# Mutating a nanobody against the sorting nexin-9 BAR domain

Target, the BAR domain of human sorting nexin-9: LVEIEQKCEAVGKFTKAMDDGVKELLTVGQEHWKRCTGPLPKEYQKIGKALQSLATVFSSSGYQGETDLNDAITEAGKTYEEIASLVAEQPKKDLHFLMECNHEYKGFLGCFPDIIGTHKGAIEKVKESDKLVATSKITLQDKQNMVKRVSIMSYALQAEMNHFHSNRIYDYNSVIRLYLEQQVQFYETIAEKLRQALSRFPVM

Starting nanobody: QLQLVESGGGLVQAGGSMRLSCAASGSLIFYFIGWHRQAPGKQRELVAAILIRGSAYDDSVKGRFTISRDNTKNTVYLQMNSLKVEDTAVYYCARFGGSEILWAYWGQGTQVTVSS

In silico complex, binder last:
Amino acid sequence: LVEIEQKCEAVGKFTKAMDDGVKELLTVGQEHWKRCTGPLPKEYQKIGKALQSLATVFSSSGYQGETDLNDAITEAGKTYEEIASLVAEQPKKDLHFLMECNHEYKGFLGCFPDIIGTHKGAIEKVKESDKLVATSKITLQDKQNMVKRVSIMSYALQAEMNHFHSNRIYDYNSVIRLYLEQQVQFYETIAEKLRQALSRFPVM
Amino acid sequence: QLQLVESGGGLVQAGGSMRLSCAASGSLIFYFIGWHRQAPGKQRELVAAILIRGSAYDDSVKGRFTISRDNTKNTVYLQMNSLKVEDTAVYYCARFGGSEILWAYWGQGTQVTVSS
Repeated sequence: LVEIEQKCEAVGKFTKAMDDGVKELLTVGQEHWKRCTGPLPKEYQKIGKALQSLATVFSSSGYQGETDLNDAITEAGKTYEEIASLVAEQPKKDLHFLMECNHEYKGFLGCFPDIIGTHKGAIEKVKESDKLVATSKITLQDKQNMVKRVSIMSYALQAEMNHFHSNRIYDYNSVIRLYLEQQVQFYETIAEKLRQALSRFPVM
Repeated sequence: QLQLVESGGGLVQAGGSMRLSCAASGSLIFYFIGWHRQAPGKQRELVAAILIRGSAYDDSVKGRFTISRDNTKNTVYLQMNSLKVEDTAVYYCARFGGSEILWAYWGQGTQVTVSS
């Protein structure tokens, strides 16, 4: 009985801690998605437009010899507008799948408080049974049946947790791998665009 | 209100097989579901339980009985093989939960009689 109670407590602690972690990742991910589709692209667009406006001002000077610089600044500004679009589209490619996985696990984890509470209640009834036998309110056979029931519930719970852990390891490995692969591609694309813009500015 | 209906019982020769079904009016996923039996003059005892996929059995039926579920039909099954005369009982399915700390929802039961 002590071992059964310890195993039940361990499942309860883990599922609660994982539920908290999954919910936190959902919250942070949702906020990041909002930044990527609104404010962050706008910041990149503002830099891009400001650079293009500065190039327009420089071009109005009438000075010969600055055309290469002004064209380079214009293209750098356009590059930042392209980056704004990449940022806006990125959550669909990476964050979406990570968030979907976490939504599914949030659903699974939402059921465990009732499961754990029910199992704990059955364990507590077994603890009370010694007194009930001693005062002849239940028979020894009644107590033995209660113990058998709790043992069977505990084995079923442990078998379920083996399935849960195996699935979780596979699912999170897969979705985090996809997320990181897409993040690598995202930053490599941005780096190449910046490299192309940089190439218009010679070392002097 | 969740309703559970057992079926599939009857008379069977020792050594034979039988499958019991427990049809539910609502979803059984995420709940402990158990098959219990009550032999004449004995108390109701749990013989098999299933959560989502994890299952466990009383020692008296291990290797002979298999609990399973079909969530698309909201149905839990008990496959009983190598039946013995001592398996004769009324078999009940139940969902564990609710404000009662024991099995909260019960079916009406189905009689299984194993003849020698």

The site is helical. Target F108, C111, I115, I152, M153, A156 and L157 form a hydrophobic surface, accompanied by the charged target residues K125, K148, R149 and E160. All three CDRs and part of the framework meet the target.

Numbering is sequential along each chain and follows no antibody scheme. Residues belong to the binder unless marked as the target's. All structures and outcomes are computed predictions, with no experimental confirmation.

## 1. S55A

S55 in CDR2 grazes target Y155, A156 and A159. The mutant scores slightly above the start and becomes the running best. A55 still brushes both target alanines, and I52 gains contact with target F108. A methyl may suit these nonpolar neighbours a little better than a hydroxyl.

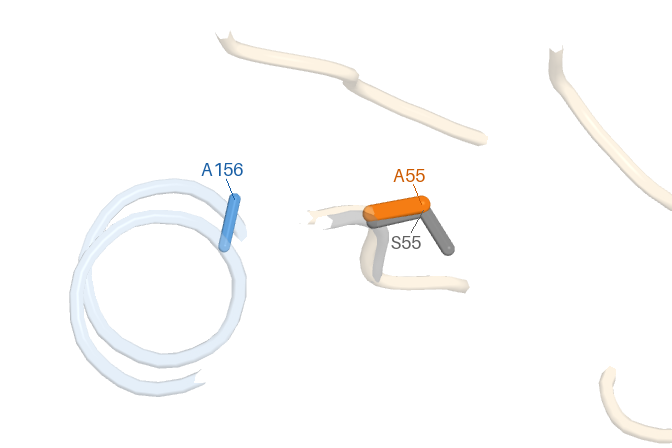
S55A beside target A156, with the old side chain gray, the new one orange and target residues blue. Throughout, dashed lines are the polar contacts of just the one model drawn; a bond that most other predictions lack is treated as absent in the text.

## 2. Y57K

Y57 in CDR2 has only marginal contact with target I152. Predicted affinity is far lower with lysine, and the nanobody cannot be placed reliably. So light a contact does not explain the loss, though the tyrosine may support the binder's own structure.

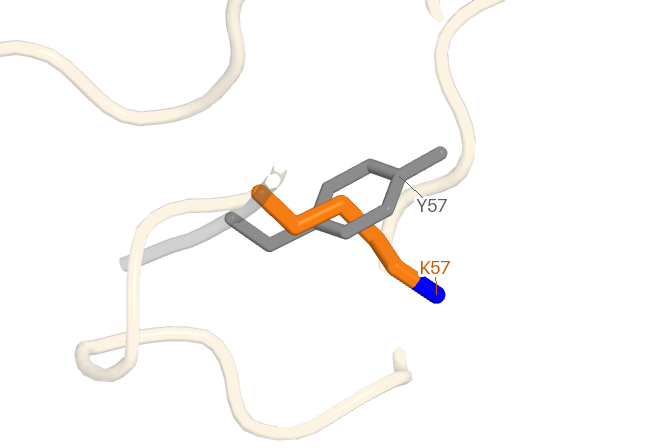
Y57K, with the old and new binders superposed.

## 3. A56G

A56 in CDR2 rests against target I152, Y155 and A156. The modelled interaction gets much stronger, and A56G is carried forward. G56 only skims the same three residues. Removing the methyl may relieve crowding against the helix, or glycine may allow a more favourable backbone conformation.

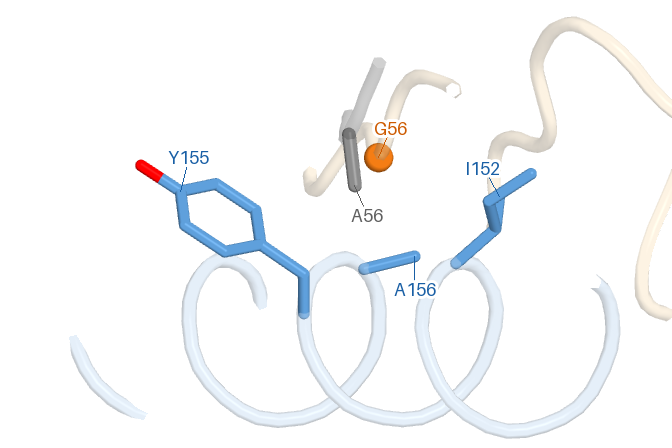
A56G with target I152, Y155 and A156.

## 4. G54W

The backbone of G54 in CDR2 hydrogen-bonds to target E160. Tryptophan is predicted to be severely damaging, leaving no dependable binding geometry. The indole probably cannot fit where the loop approaches the helix so closely.

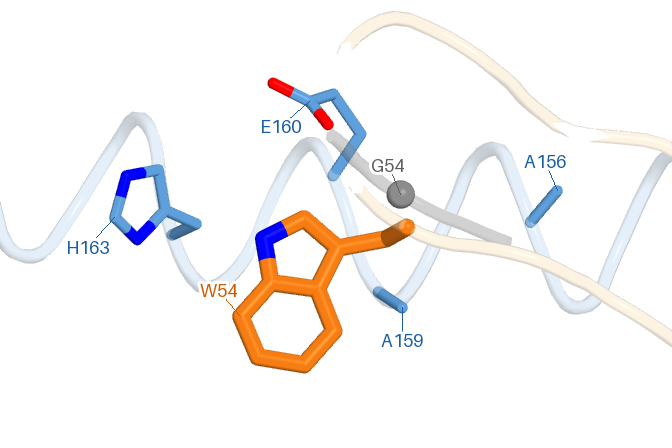
G54W with target A156, A159, E160 and H163.

## 5. F32L/G54M/D58Y/F96K

F32 in CDR1 lies against target I115 and M153, and F96 in CDR3 against target T118 and M153. G54 bonds to target E160, and D58 in CDR2 contacts target K148. This mutant scores far below the running best, and its placement is uncertain. Losing two aromatic rings or crowding position 54 could be responsible, but neither is isolated.

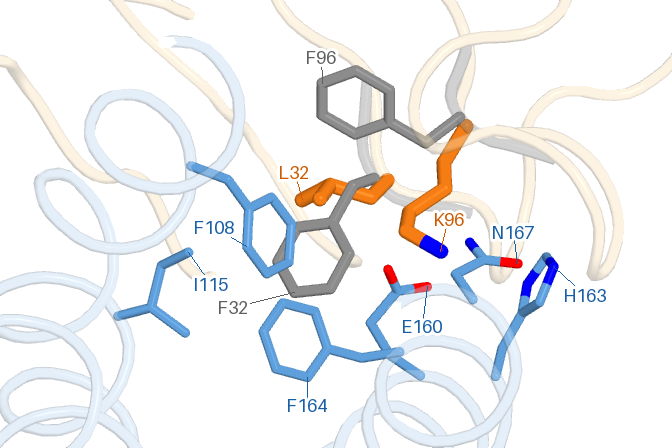
F32L and F96K on superposed binders, with target F108, I115, E160, H163, F164 and N167.

## 6. F30Y/I52F/R53D/G54S

F30 in CDR1 contacts target C111. In CDR2, I52 meets target F108 and E160, R53 meets target H163, and the backbones of residues 52 to 54 hydrogen-bond to target E160. The combination is probably inferior by the score and is not kept.

Y30 retains its partner, F52 adds target I115, and S54 touches target A159 and hydrogen-bonds to target E160. However, residues 52 and 53 lose their backbone bonds, D53 loses target H163, and L51 loses target E160. The new contacts may not repay this rearrangement of CDR2.

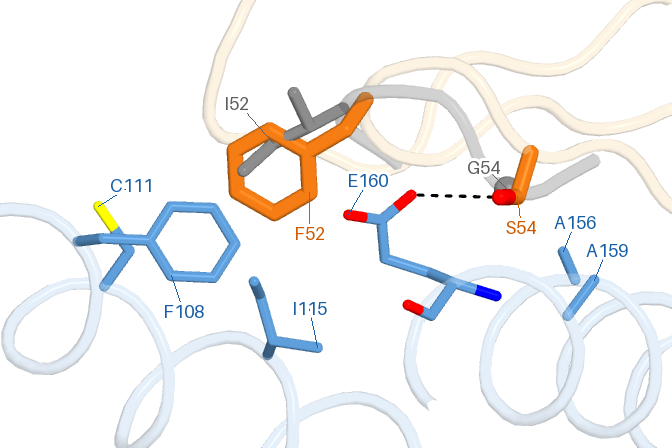
I52F and G54S with target F108, C111, I115, A156, A159 and E160.

## 7. A55M/G56I/D58L/L102W

A55 and G56 sit lightly on the helix around target Y155 and A156. D58 contacts target K148, and L102 in CDR3 leans on target K125. Predicted affinity is much lower, with no trustworthy pose to inspect. Given the benefit of removing a methyl at position 56, branched isoleucine is a plausible but unproven cause.

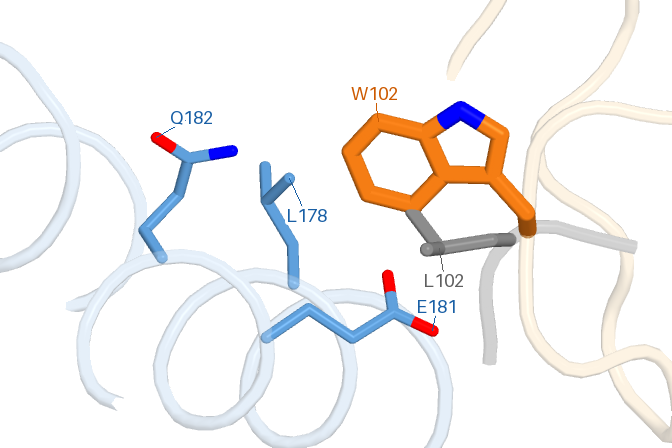
L102W on superposed binders, with target L178, E181 and Q182.

## 8. A55M

A55 brushes target Y155, A156 and A159. Methionine alone is predicted to be tolerated, with no real gain, so alanine stays. M55 makes the same faint contacts, suggesting that its extra length points away from the interface. This implicates the other mutations in mutant 7.

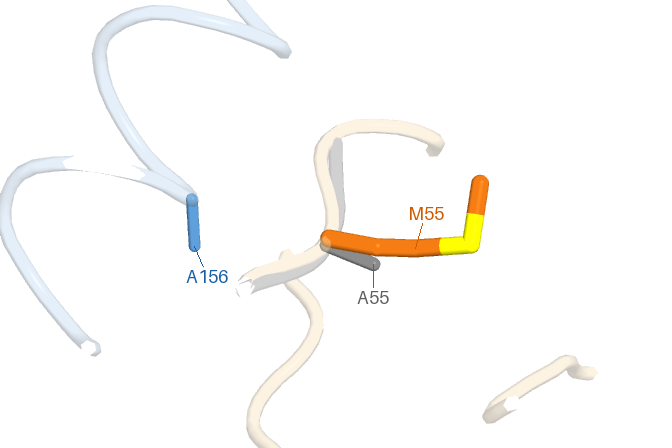
A55M beside target A156.

## 9. F32N/Y57I/D58H/G98Q

F32 covers target I115 and M153, Y57 grazes target I152, and D58 meets target K148. The backbone of G98 in CDR3 hydrogen-bonds to target T118. The modelled interaction gets far weaker, and no convincing complex forms. Polar asparagine would cover the hydrophobic patch poorly, although any of the four mutations could contribute.

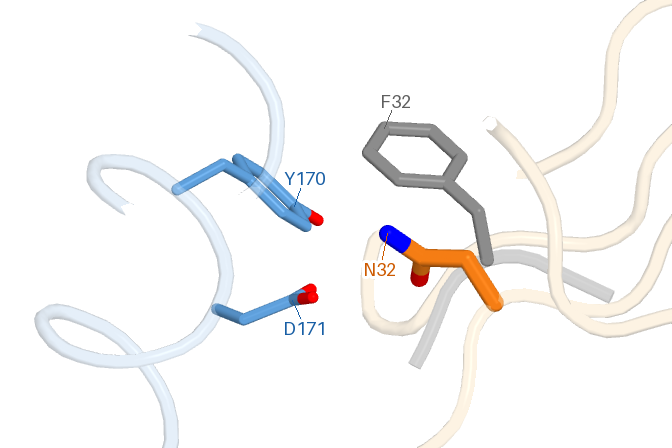
F32N on superposed binders, with target Y170 and D171.

## 10. G54L/A55V/Y57W/S99H

G54 bonds to target E160. The others make glancing contacts: A55 around target A156, Y57 with target I152, and S99 in CDR3 with target D114. By the score this mutant is greatly inferior, and its orientation is unresolved. Bulk at position 54 is a likely cause, by analogy with G54W, but leucine is not tested alone.

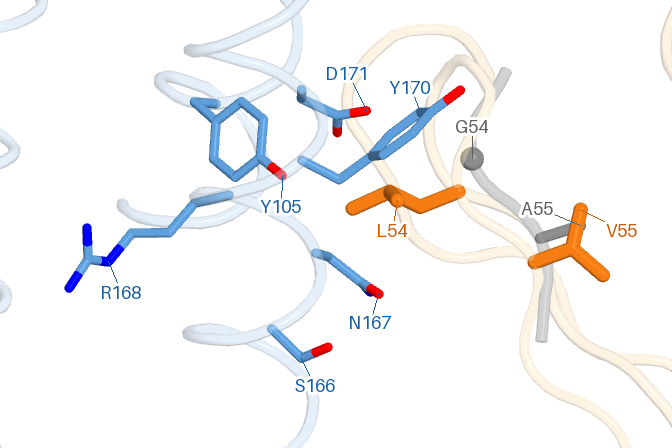
G54L and A55V on superposed binders, with target Y105, S166, N167, R168, Y170 and D171.

## 11. F30L/F32W/G56I/Y57F

F30 sits on target C111 and F32 on target I115 and M153, while G56 and Y57 skim the helix around target I152. The result scores far below the running best, and its contacts cannot be assigned reliably. G56I recurs from mutant 7, consistent with crowding, though the three aromatic replacements may also matter.

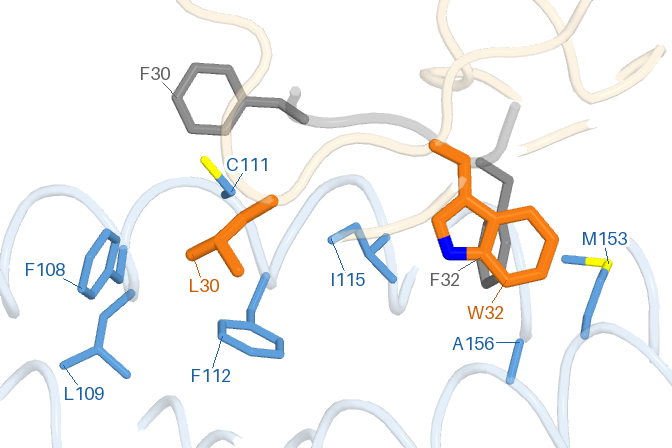
F32W and F30L with target F108, L109, C111, F112, I115, M153 and A156.

## 12. L51I/R53D/I101N/L102E

In CDR2, L51 contacts target I115, L157 and E160, while R53 touches target H163 and bonds through its backbone to target E160. In CDR3, I101 meets target G121 and K125, and L102 shares that lysine. Predicted affinity is higher, and all four mutations enter the running best.

I51 now lies against the wholly nonpolar target I115, A156 and L157. E102 forms a salt bridge with target K125, and N101 keeps target G121. D53 preserves the backbone bond despite bringing a like charge near target E160. Elsewhere, F96 gains target A122 and W103 gains target M153, while I52 and G98 lose their backbone bonds and framework E45 loses its salt bridge to target K148. Better hydrophobic fit and charge pairing may both help, but no single mutation can take the credit.

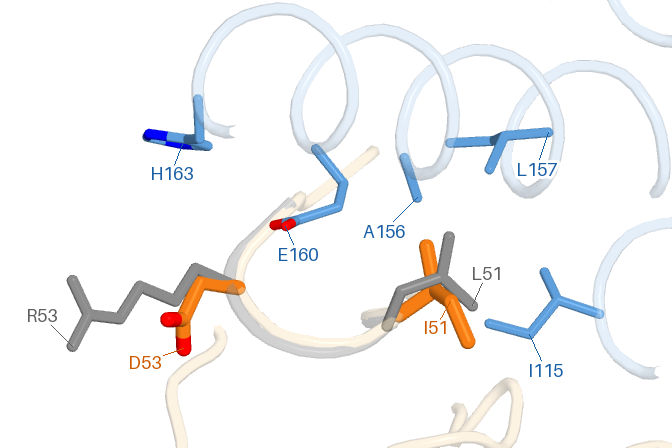
L51I and R53D with target I115, A156, L157, E160 and H163.

## 13. E102Y

E102 lies along target K125 and pairs with its charge. The mutant scores about level with the running best, which keeps glutamate. Y102 finds no consistent partner, and the contacts just gained by F96 and W103 disappear. The salt bridge at position 102 seems dispensable, or is offset by changes such as the return of the bridge from E45 to target K148.

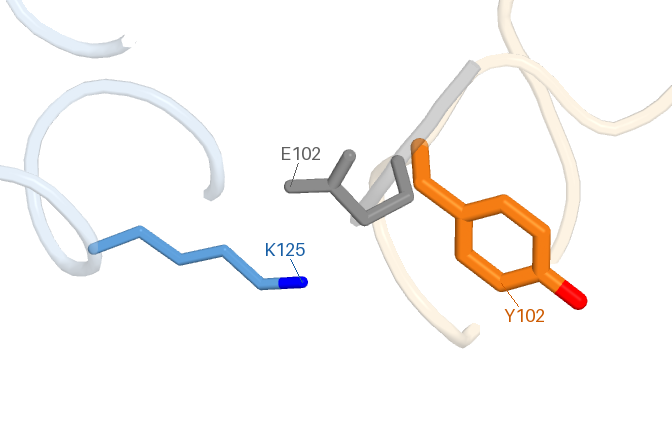
E102Y beside target K125.

## 14. A49L/G54K/G56W/D58I

A49 and G56 in CDR2 lightly touch the helix at target I152 and A156. G54 bonds to target E160, and D58 forms a salt bridge with target K148. Together the mutations are predicted to be highly damaging, and no reliable arrangement emerges. Replacing both glycines with large residues probably keeps the loop off the helix, though the individual effects are unknown.

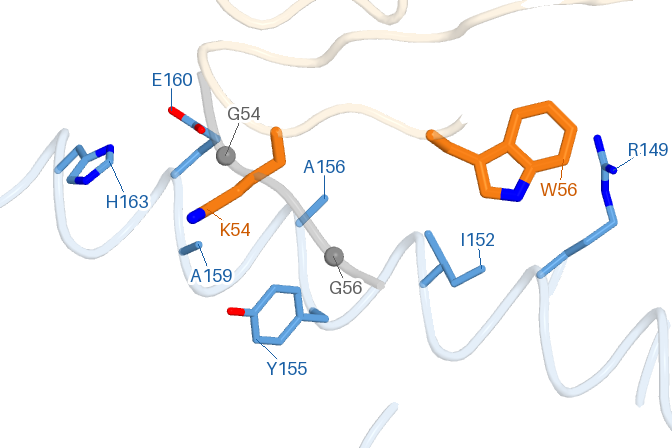
G54K and G56W with target R149, I152, Y155, A156, A159, E160 and H163.

## 15. F96W

F96 rests on target T118, A122 and M153. The modelled interaction is essentially unchanged, so phenylalanine remains. W96 keeps those partners and reaches target R149, while W103 loses target M153. There appears to be room for a larger ring, with gains and losses roughly cancelling.

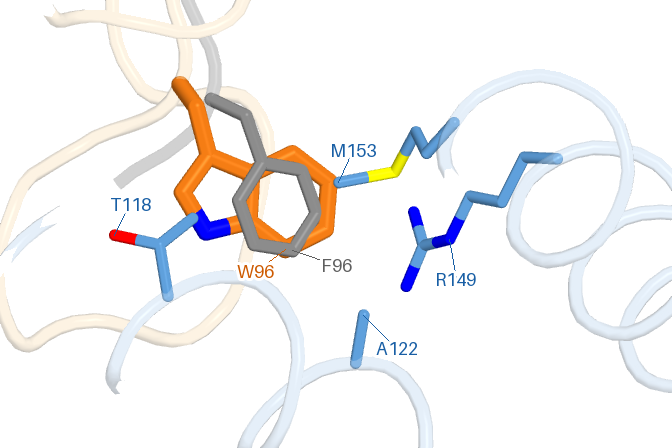
F96W with target T118, A122, R149 and M153.

## 16. D58Y

D58 pairs with the charge of target K148. Predicted affinity is about the same with tyrosine, and the mutation is not adopted. Y58 lies against target I152 instead, so hydrophobic contact may compensate for the salt bridge. D58Y is therefore an unlikely sole cause of the loss in mutant 5.

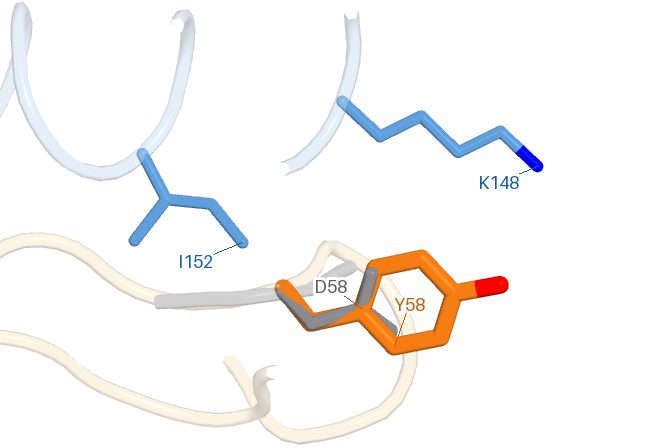
D58Y with target K148 and I152.

## The overall best

Mutant 12 is the best design. It carries L51I/R53D/S55A/A56G/I101N/L102E, scores far above the start and has a confidently predicted interface.

Final sequence: QLQLVESGGGLVQAGGSMRLSCAASGSLIFYFIGWHRQAPGKQRELVAAIIIDGAGYDDSVKGRFTISRDNTKNTVYLQMNSLKVEDTAVYYCARFGGSENEWAYWGQGTQVTVSS

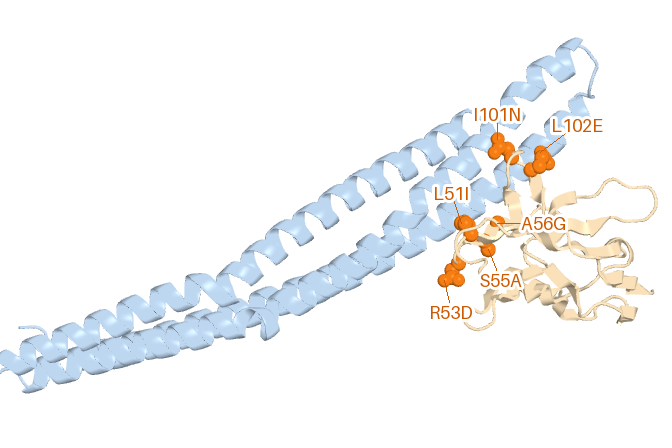
The whole final complex, with the target pale blue, the binder pale orange and side chains that differ from the start as orange spheres.

## What this target wants

The predictions favour hydrophobic coverage around target I115 and M153, supplied by F32, I51, F96 and W103. F30 and I52 extend it to target C111 and F108, and framework L46 to target R149 and I152. These roles rest mainly on modelled contacts, although position 96 is separately shown to accept either phenylalanine or tryptophan.

The clearest preference is for a CDR2 that can lie close to the helix: glycine at 56, and glycine at 54, whose backbone joins that of residue 53 in bonding to target E160. Position 55 slightly prefers alanine to serine and also accepts methionine. Acidic D58 and E102 pair with target K148 and K125, but either can become tyrosine at little predicted cost.

The predictions argue against bulk at 54, even a methyl at 56, and lysine in place of Y57. Keeping F32 is also prudent, since every mutant that replaces it scores far lower, though always alongside other mutations.